# Mutating a minibinder against a MOSC domain-containing protein

The target was a MOSC domain-containing protein, possibly just one domain of it. Its binding site combined acidic residues on a strand and loop with a largely nonpolar helical patch, edged by a lysine.

Target sequence: MIVERIFISPERGADQVERQHIAVQDGMGILGDRNFGKHTQQGQNITLVEAEEIERFCALFSRSTDFSLTRRNLVTRGVRLNDLVNVEFSIGNVRLRGVELCEPCALLGNHLSSGSLTPAAVIKHWVHRGGLFADILGSGAIVRGSPIETDA

The 90-residue minibinder faced this site mainly through helix 3.

Starting binder sequence: SAEERAIANAKFAGLSKEYQEYMTDPDLYEQQPQLWLEIAKSILARSESTYANYGNYLKRRARRRLGNRIAVLKLLVKEQKERLKAAGLQ

The two are predicted to dock like this:
Amino acid sequence: MIVERIFISPERGADQVERQHIAVQDGMGILGDRNFGKHTQQGQNITLVEAEEIERFCALFSRSTDFSLTRRNLVTRGVRLNDLVNVEFSIGNVRLRGVELCEPCALLGNHLSSGSLTPAAVIKHWVHRGGLFADILGSGAIVRGSPIETDA
Amino acid sequence: SAEERAIANAKFAGLSKEYQEYMTDPDLYEQQPQLWLEIAKSILARSESTYANYGNYLKRRARRRLGNRIAVLKLLVKEQKERLKAAGLQ
């Protein structure tokens, strides 16, 4: 269970930018990300998505793999993020808590649709596959390859 | 007012529970499309009413989530109606 890829968007509407490492702040999110400090009361200040679900989508619809396509921050490998709702876990030395599953939005459906792949079909595919909103419980650094550990 | 916020929060919570139970169930969508459509239209109509009449009393994140769910429901209801029409079941 690892963090395989890391993405931020420095401004609203900007393209995702890949990072090899990020600094995170307790209750605030990722330093340099457009959402830093904007979701402190909701406890949803970082997003995760499974690399396996991105690969499954791209293979199913004959697309080149693009790990940034969901605009989530952390792309994970080897972990069932759906099992982490209301669960504390760690990424390296950073403690997190899963808060709720990321719901597919209409903009995601429109962005990922093409040809015979309708926005509705995209949305339906991503239901329960779109990743996890999490709360950062302790400040620190996350790097590409950081281990993910659960207490279960 | 405090009463209006309480009503808004209760309506959002009820709609959220129904949405999570029924609209995220792929088996219901695929295997019981007419039942799914009936439930989805009900959730959509009540979600639109709640957004219009109580949206300003919801916290910002809840309001945005309700708005997103309305947009998603509209897309899914449209697709399911088209699927049923193509199958000769509507």

All structures and binding outcomes here were computed rather than measured. Each design was built on, and compared with, the best one so far, called the parent. Mutations always refer to the binder.

## N68Y

Binder N68, on helix 3, hydrogen-bonded to the backbone of target P104 and A106 and rested against C105. Carrying N68Y, the binder formed a weaker predicted interaction than the parent. No reliable pose emerged, but tyrosine was probably too large to replace a compact amide so near the target backbone.

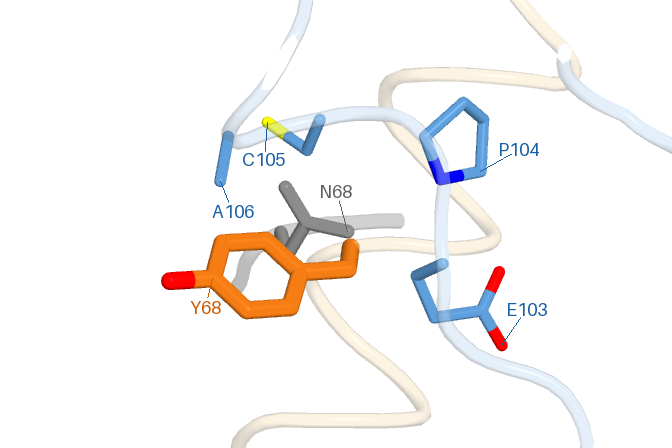
N68Y, with the old side chain gray, the new one orange, and target E103, P104, C105 and A106 blue. Only one of the repeated predictions is pictured each time, with dashes for its possible hydrogen bonds; only those that persist from model to model count as bonds in the text.

## Y19R/R65Y/L75D

Binder Y19, on helix 1, grazed target E103. On helix 3, R65 formed salt bridges with target E100 and E103, while L75 touched target A106. Predicted binding deteriorated after the triple mutation, and the binder could not be placed reliably. Losing a positive charge or putting an acid on the nonpolar patch could have hurt, but the effects were not separated.

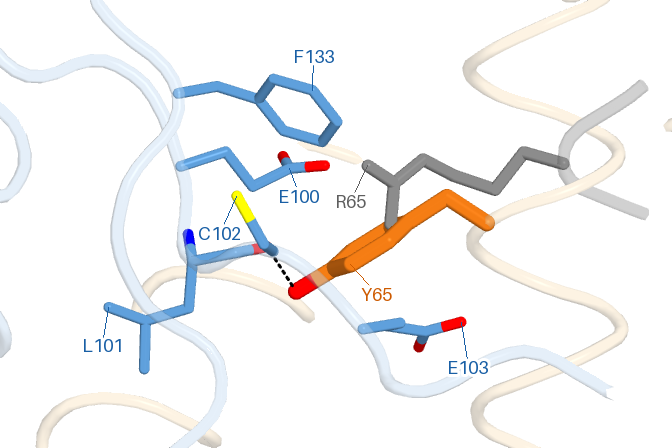
R65Y near target E100, E103 and F133.

## R65K

Binder R65, which bridged target E100 and E103, was next mutated alone. Grafting R65K onto the parent greatly improved its modelled grip, and the mutation was carried forward. K65 kept only the E100 salt bridge, and binder T24 lost its packing against target H128. Lysine may have fitted beside E100 more comfortably, though the contacts did not explain so large a gain.

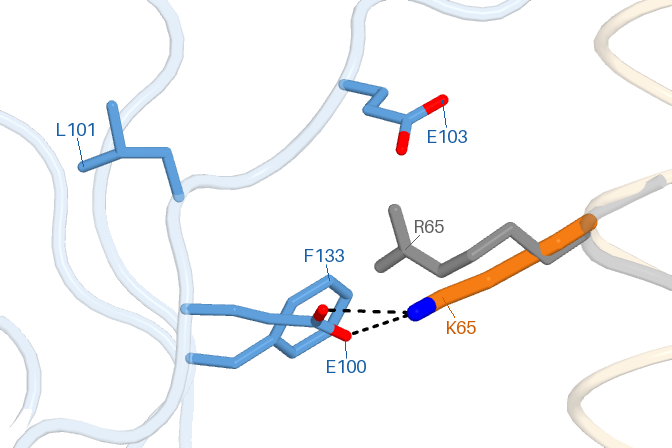
R65K beside target E100, L101, E103 and F133.

## A71V

Binder A71, on helix 3, only brushed target A106. With A71V, recognition was predicted to deteriorate sharply. There was no dependable pose to inspect. Valine branches close to the backbone and favors helices less than alanine does, either of which might have disturbed this stretch.

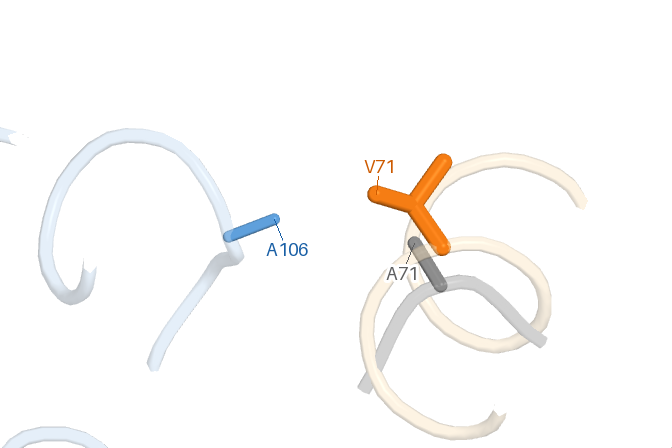
A71V next to target A106.

## R61K

Binder R61, on helix 3, hydrogen-bonded to the backbone of target Q42, touched Q44 and formed a salt bridge with E100. The R61K design was computed to bind about as strongly as the parent. Lysine reproduced all three interactions, suggesting that either long, positive side chain would serve. R61 stayed.

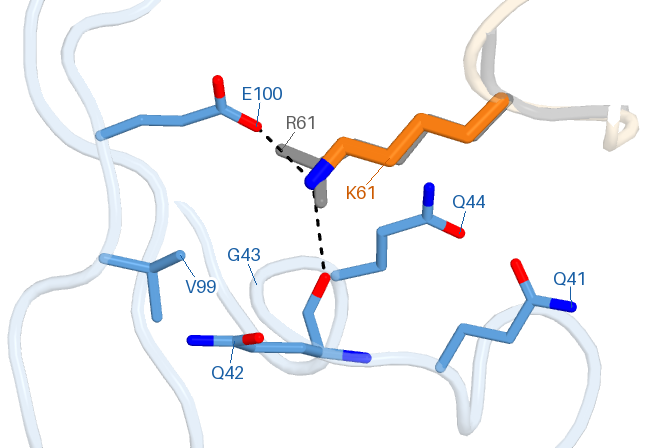
R61K with target Q42, Q44 and E100.

## L75M

Binder L75 lay against target A106, P119 and I123. Modelling suggested that L75M hindered recognition. Methionine retained A106 and P119 but lost I123, so its flexible, unbranched chain seemed to fill this nonpolar patch less well.

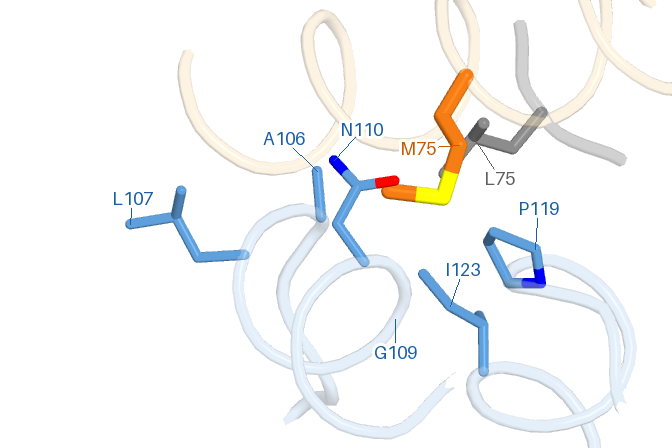
L75M facing target A106, P119 and I123.

## V72Y

Binder V72, on helix 3, nestled against target C105 and I123. With tyrosine there, the predicted interaction was far weaker than the parent's. No trustworthy complex was obtained, plausibly because a space suited to valine could not hold an aromatic ring.

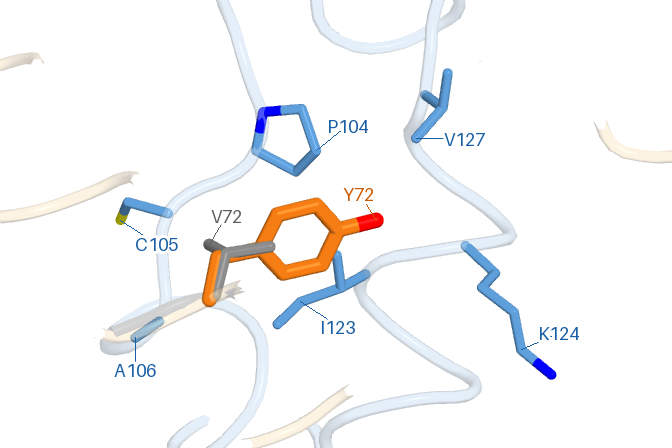
V72Y laid onto the parent's pose, near target C105, I123 and V127.

## S1N

Binder S1, at the amino terminus, had no consistent contact with the target. Computed binding remained comparable after S1N, which was not kept. Asparagine made no lasting contact either. Binder R64 came near the like-charged target R12, without evident cost.

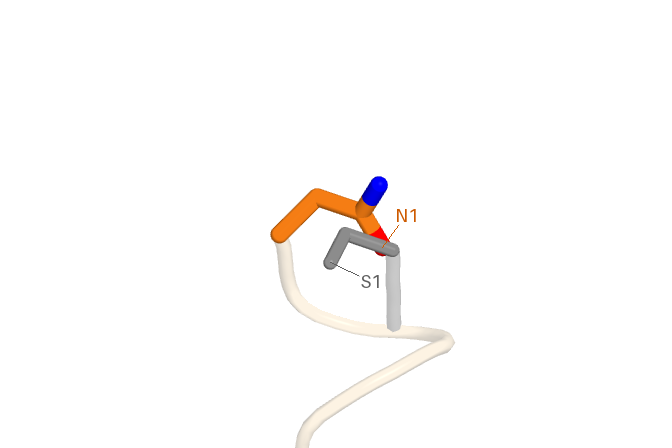
S1N, with no target residue close enough to draw.

## L75I

The parent still had L75 against target A106, P119 and I123. Introducing L75I tightened its predicted grip, making this design the new parent. Isoleucine held all those contacts and added target A120, although binder L76 stopped touching target K124. Given the methionine result, side-chain shape seemed to matter here beyond hydrophobicity alone.

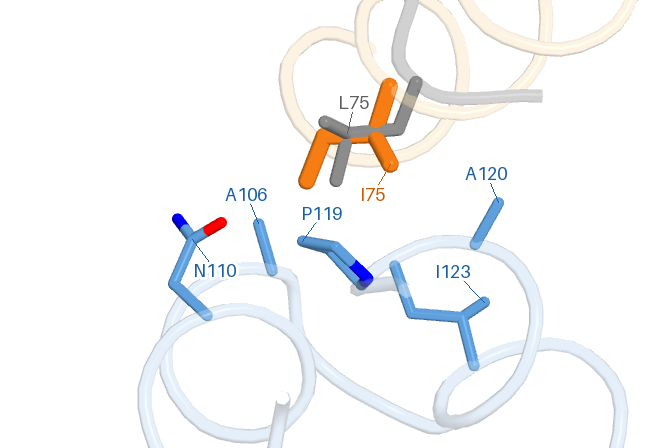
L75I among target A106, P119, A120 and I123.

## R61N/R69A/I75V

On binder helix 3, R61 touched target Q44 and paired with E100, R69 paired with target E103, and I75 covered the nonpolar patch. With all three mutated, recognition was expected to be much poorer. The pose was uncertain. Removing two positive charges and trimming a hydrophobic side chain could each have contributed, so no single mutation could be blamed.

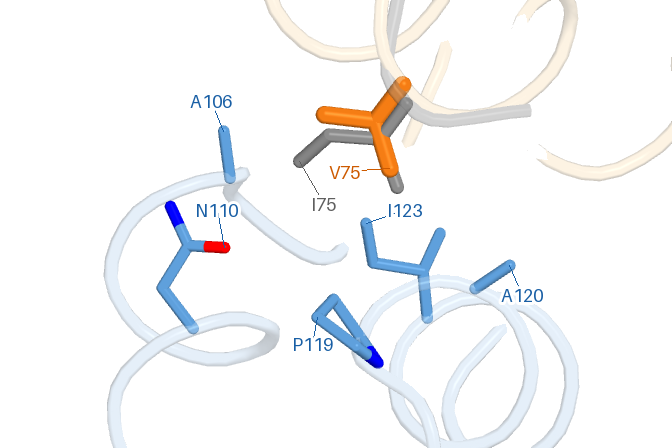
I75V laid onto the parent's pose, near target A106, P119, A120 and I123.

## K59L/N68Y/A71M

Binder K59, in a loop, lightly touched target Q41. Binder N68 hydrogen-bonded to the backbone of target P104 and A106, and binder A71 skimmed that same A106. This design was predicted to bind far more weakly than the parent and gave no clear pose. N68Y had already hurt alone, making it a likely contributor, but the roles of the other two remained unknown.

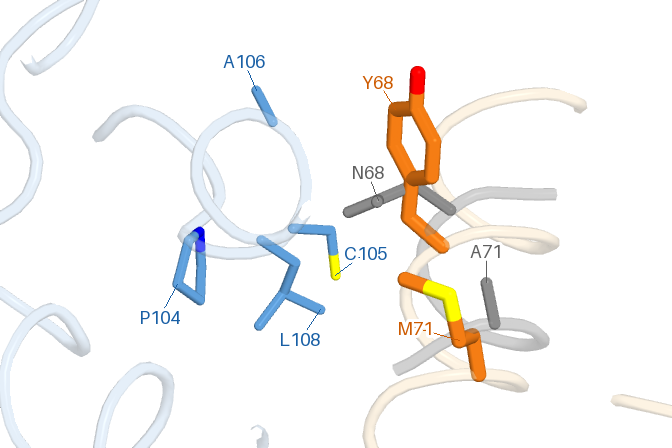
N68Y and A71M beside target P104, C105, A106 and L108.

## Y29E/R60Y/A71D

Binder Y29, in a loop, leaned on target K124. On helix 3, R60 had no regular partner and A71 grazed target A106. The model suggested that Y29E/R60Y/A71D enhanced recognition, and all three mutations were carried forward.

Binder E29 formed a salt bridge with target K124, replacing the one from binder E30. Y60 met target H39, D71 still only grazed target A106, and binder E79 gained packing against target T118. The new charge pairing and aromatic contact were both plausible sources of the gain, but neither was tested alone.

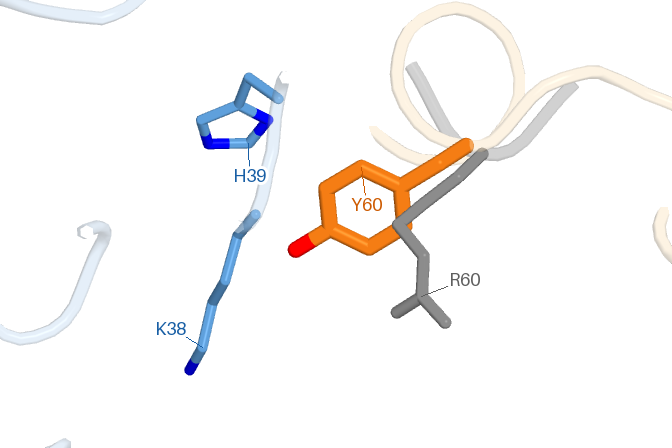
R60Y with target K38 and H39.

## L76F

Binder L76, on helix 3, touched target A120. Carrying L76F, the binder formed a stronger predicted interaction and became the parent. The larger ring reached target I123 as well as A120, probably covering the nonpolar surface more fully. Meanwhile, binder I75 gave up target I123, and binder M23 replaced T24 against target V127.

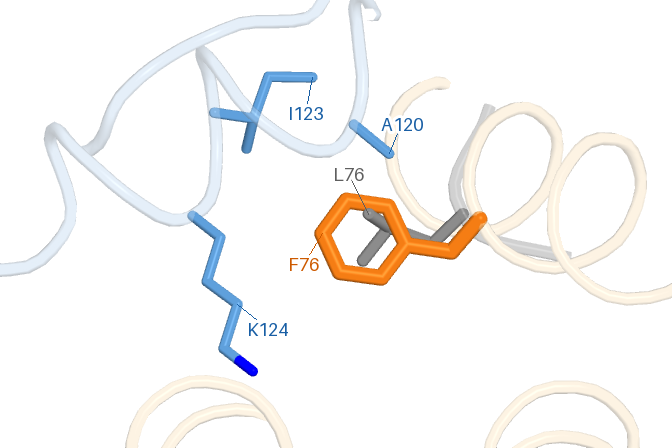
L76F facing target A120, I123 and K124.

## T50V

Binder T50, on helix 2, made no persistent target contact. Modelled binding stayed about the same after T50V, so the parent was retained. Valine also remained off the interface. Binder T24 took target V127 back from binder M23, and binder W36 touched target K124, apparently to little net effect.

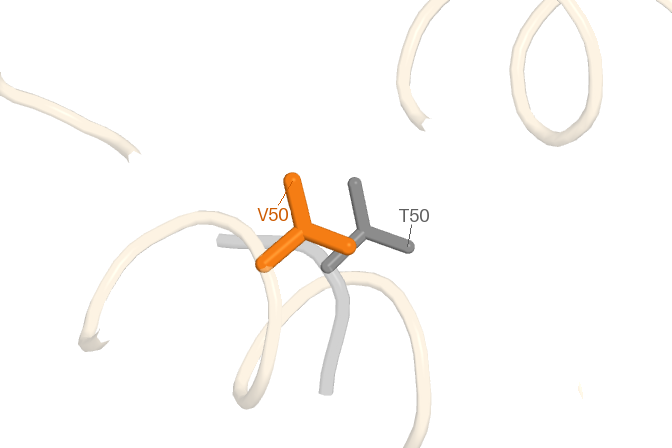
T50V, with no target residue near enough to show.

## T24S

In the parent, T24 on helix 1 had only marginal contact with target V127 and H128. Adding T24S left the predicted grip essentially unchanged, and it was not kept. Serine just brushed target H128, suggesting that threonine's methyl group had contributed little.

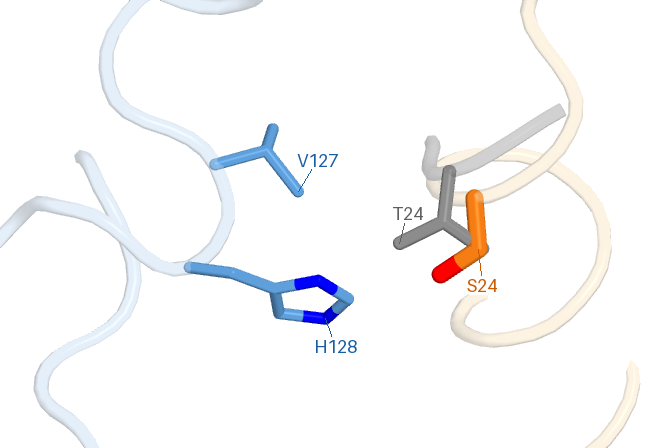
T24S near target V127 and H128.

## F76H

Binder F76 covered target A120 and I123. With F76H, recognition was predicted to fall off steeply. Histidine nevertheless touched both, plus target K124. Binder N68 regained a backbone hydrogen bond to target P104, and binder I75 regained target I123. However, binder M23 lost target V127, and binder R83 approached the like-charged target K124. A polar ring on a nonpolar patch, perhaps with some charge repulsion, may have outweighed the added contacts.

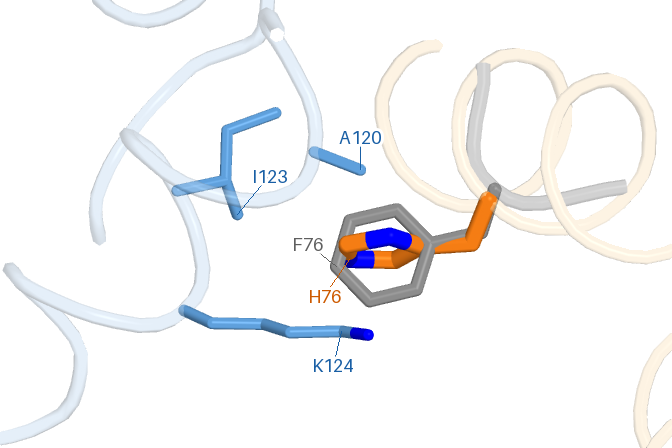
F76H beside target A120, I123 and K124.

## M23G/E29R/E79G

Binder M23, on helix 1, rested on target V127, and binder E29 paired with target K124. E79, on binder helix 3, hydrogen-bonded to target T118 and the backbone of A120. The triple mutant was computed to bind far more weakly than the parent, with no reliable pose. The glycines removed contacting side chains and may have destabilized their helices, while arginine could have repelled target K124. Their separate effects were unresolved.

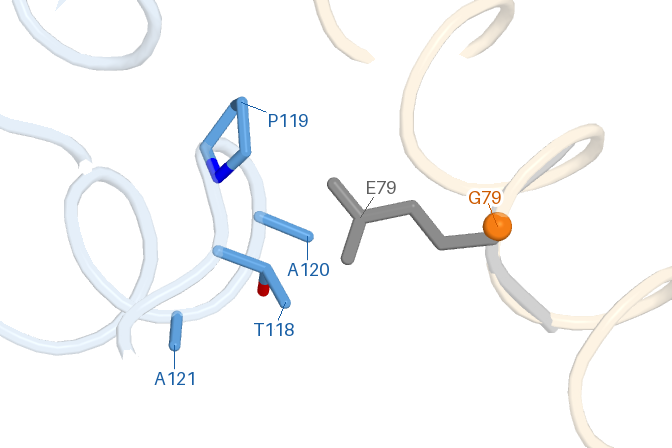
E79G laid onto the parent's pose, near target T118, P119 and A120.

## V72R

Binder V72 still sat against target C105 and I123. Modelling indicated that V72R severely hindered recognition, and it yielded no convincing complex. Like tyrosine, arginine was probably too bulky, with the added cost of burying a charge.

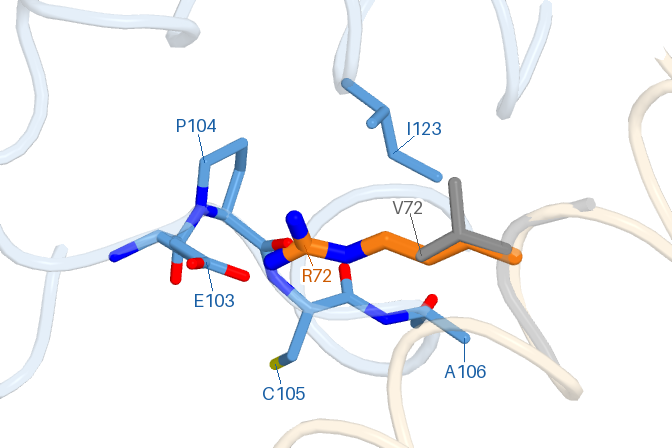
V72R laid onto the parent's pose, near target C105, A106 and I123.

## What the predictions favor

The best design was the one obtained with L76F. It carried Y29E/R60Y/R65K/A71D/L75I/L76F, had a confidently modelled interface, and was predicted to bind far better than the start.

Final binder sequence: SAEERAIANAKFAGLSKEYQEYMTDPDLEEQQPQLWLEIAKSILARSESTYANYGNYLKYRARRKLGNRIDVLKIFVKEQKERLKAAGLQ

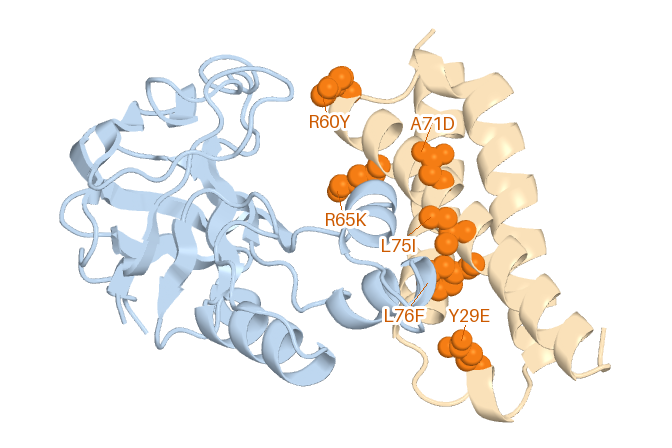
The whole final complex, with the target pale blue, the binder pale orange, and side chains that differ from the start as orange spheres.

The predictions favored a closely fitted hydrophobic face on binder helix 3: a small V72 against target C105 and I123, a branched I75 against target A106, P119 and A120, and an aromatic F76 against target A120 and I123.

Around that face, they favored complementary polar groups. Lysine beat arginine at binder position 65, opposite target E100, while either served at 61. The best design also paired binder R69 with target E103 and binder E29 with target K124, and used binder N68 and E79 to hydrogen-bond to the target backbone. Positions 29, 60, 69 and 79 were changed only in combinations, so their individual importance was less certain.

The predictions argued against bulky residues at binder positions 68 and 72, valine at 71, methionine at 75, histidine at 76, and combinations that stripped away the flanking salt bridges.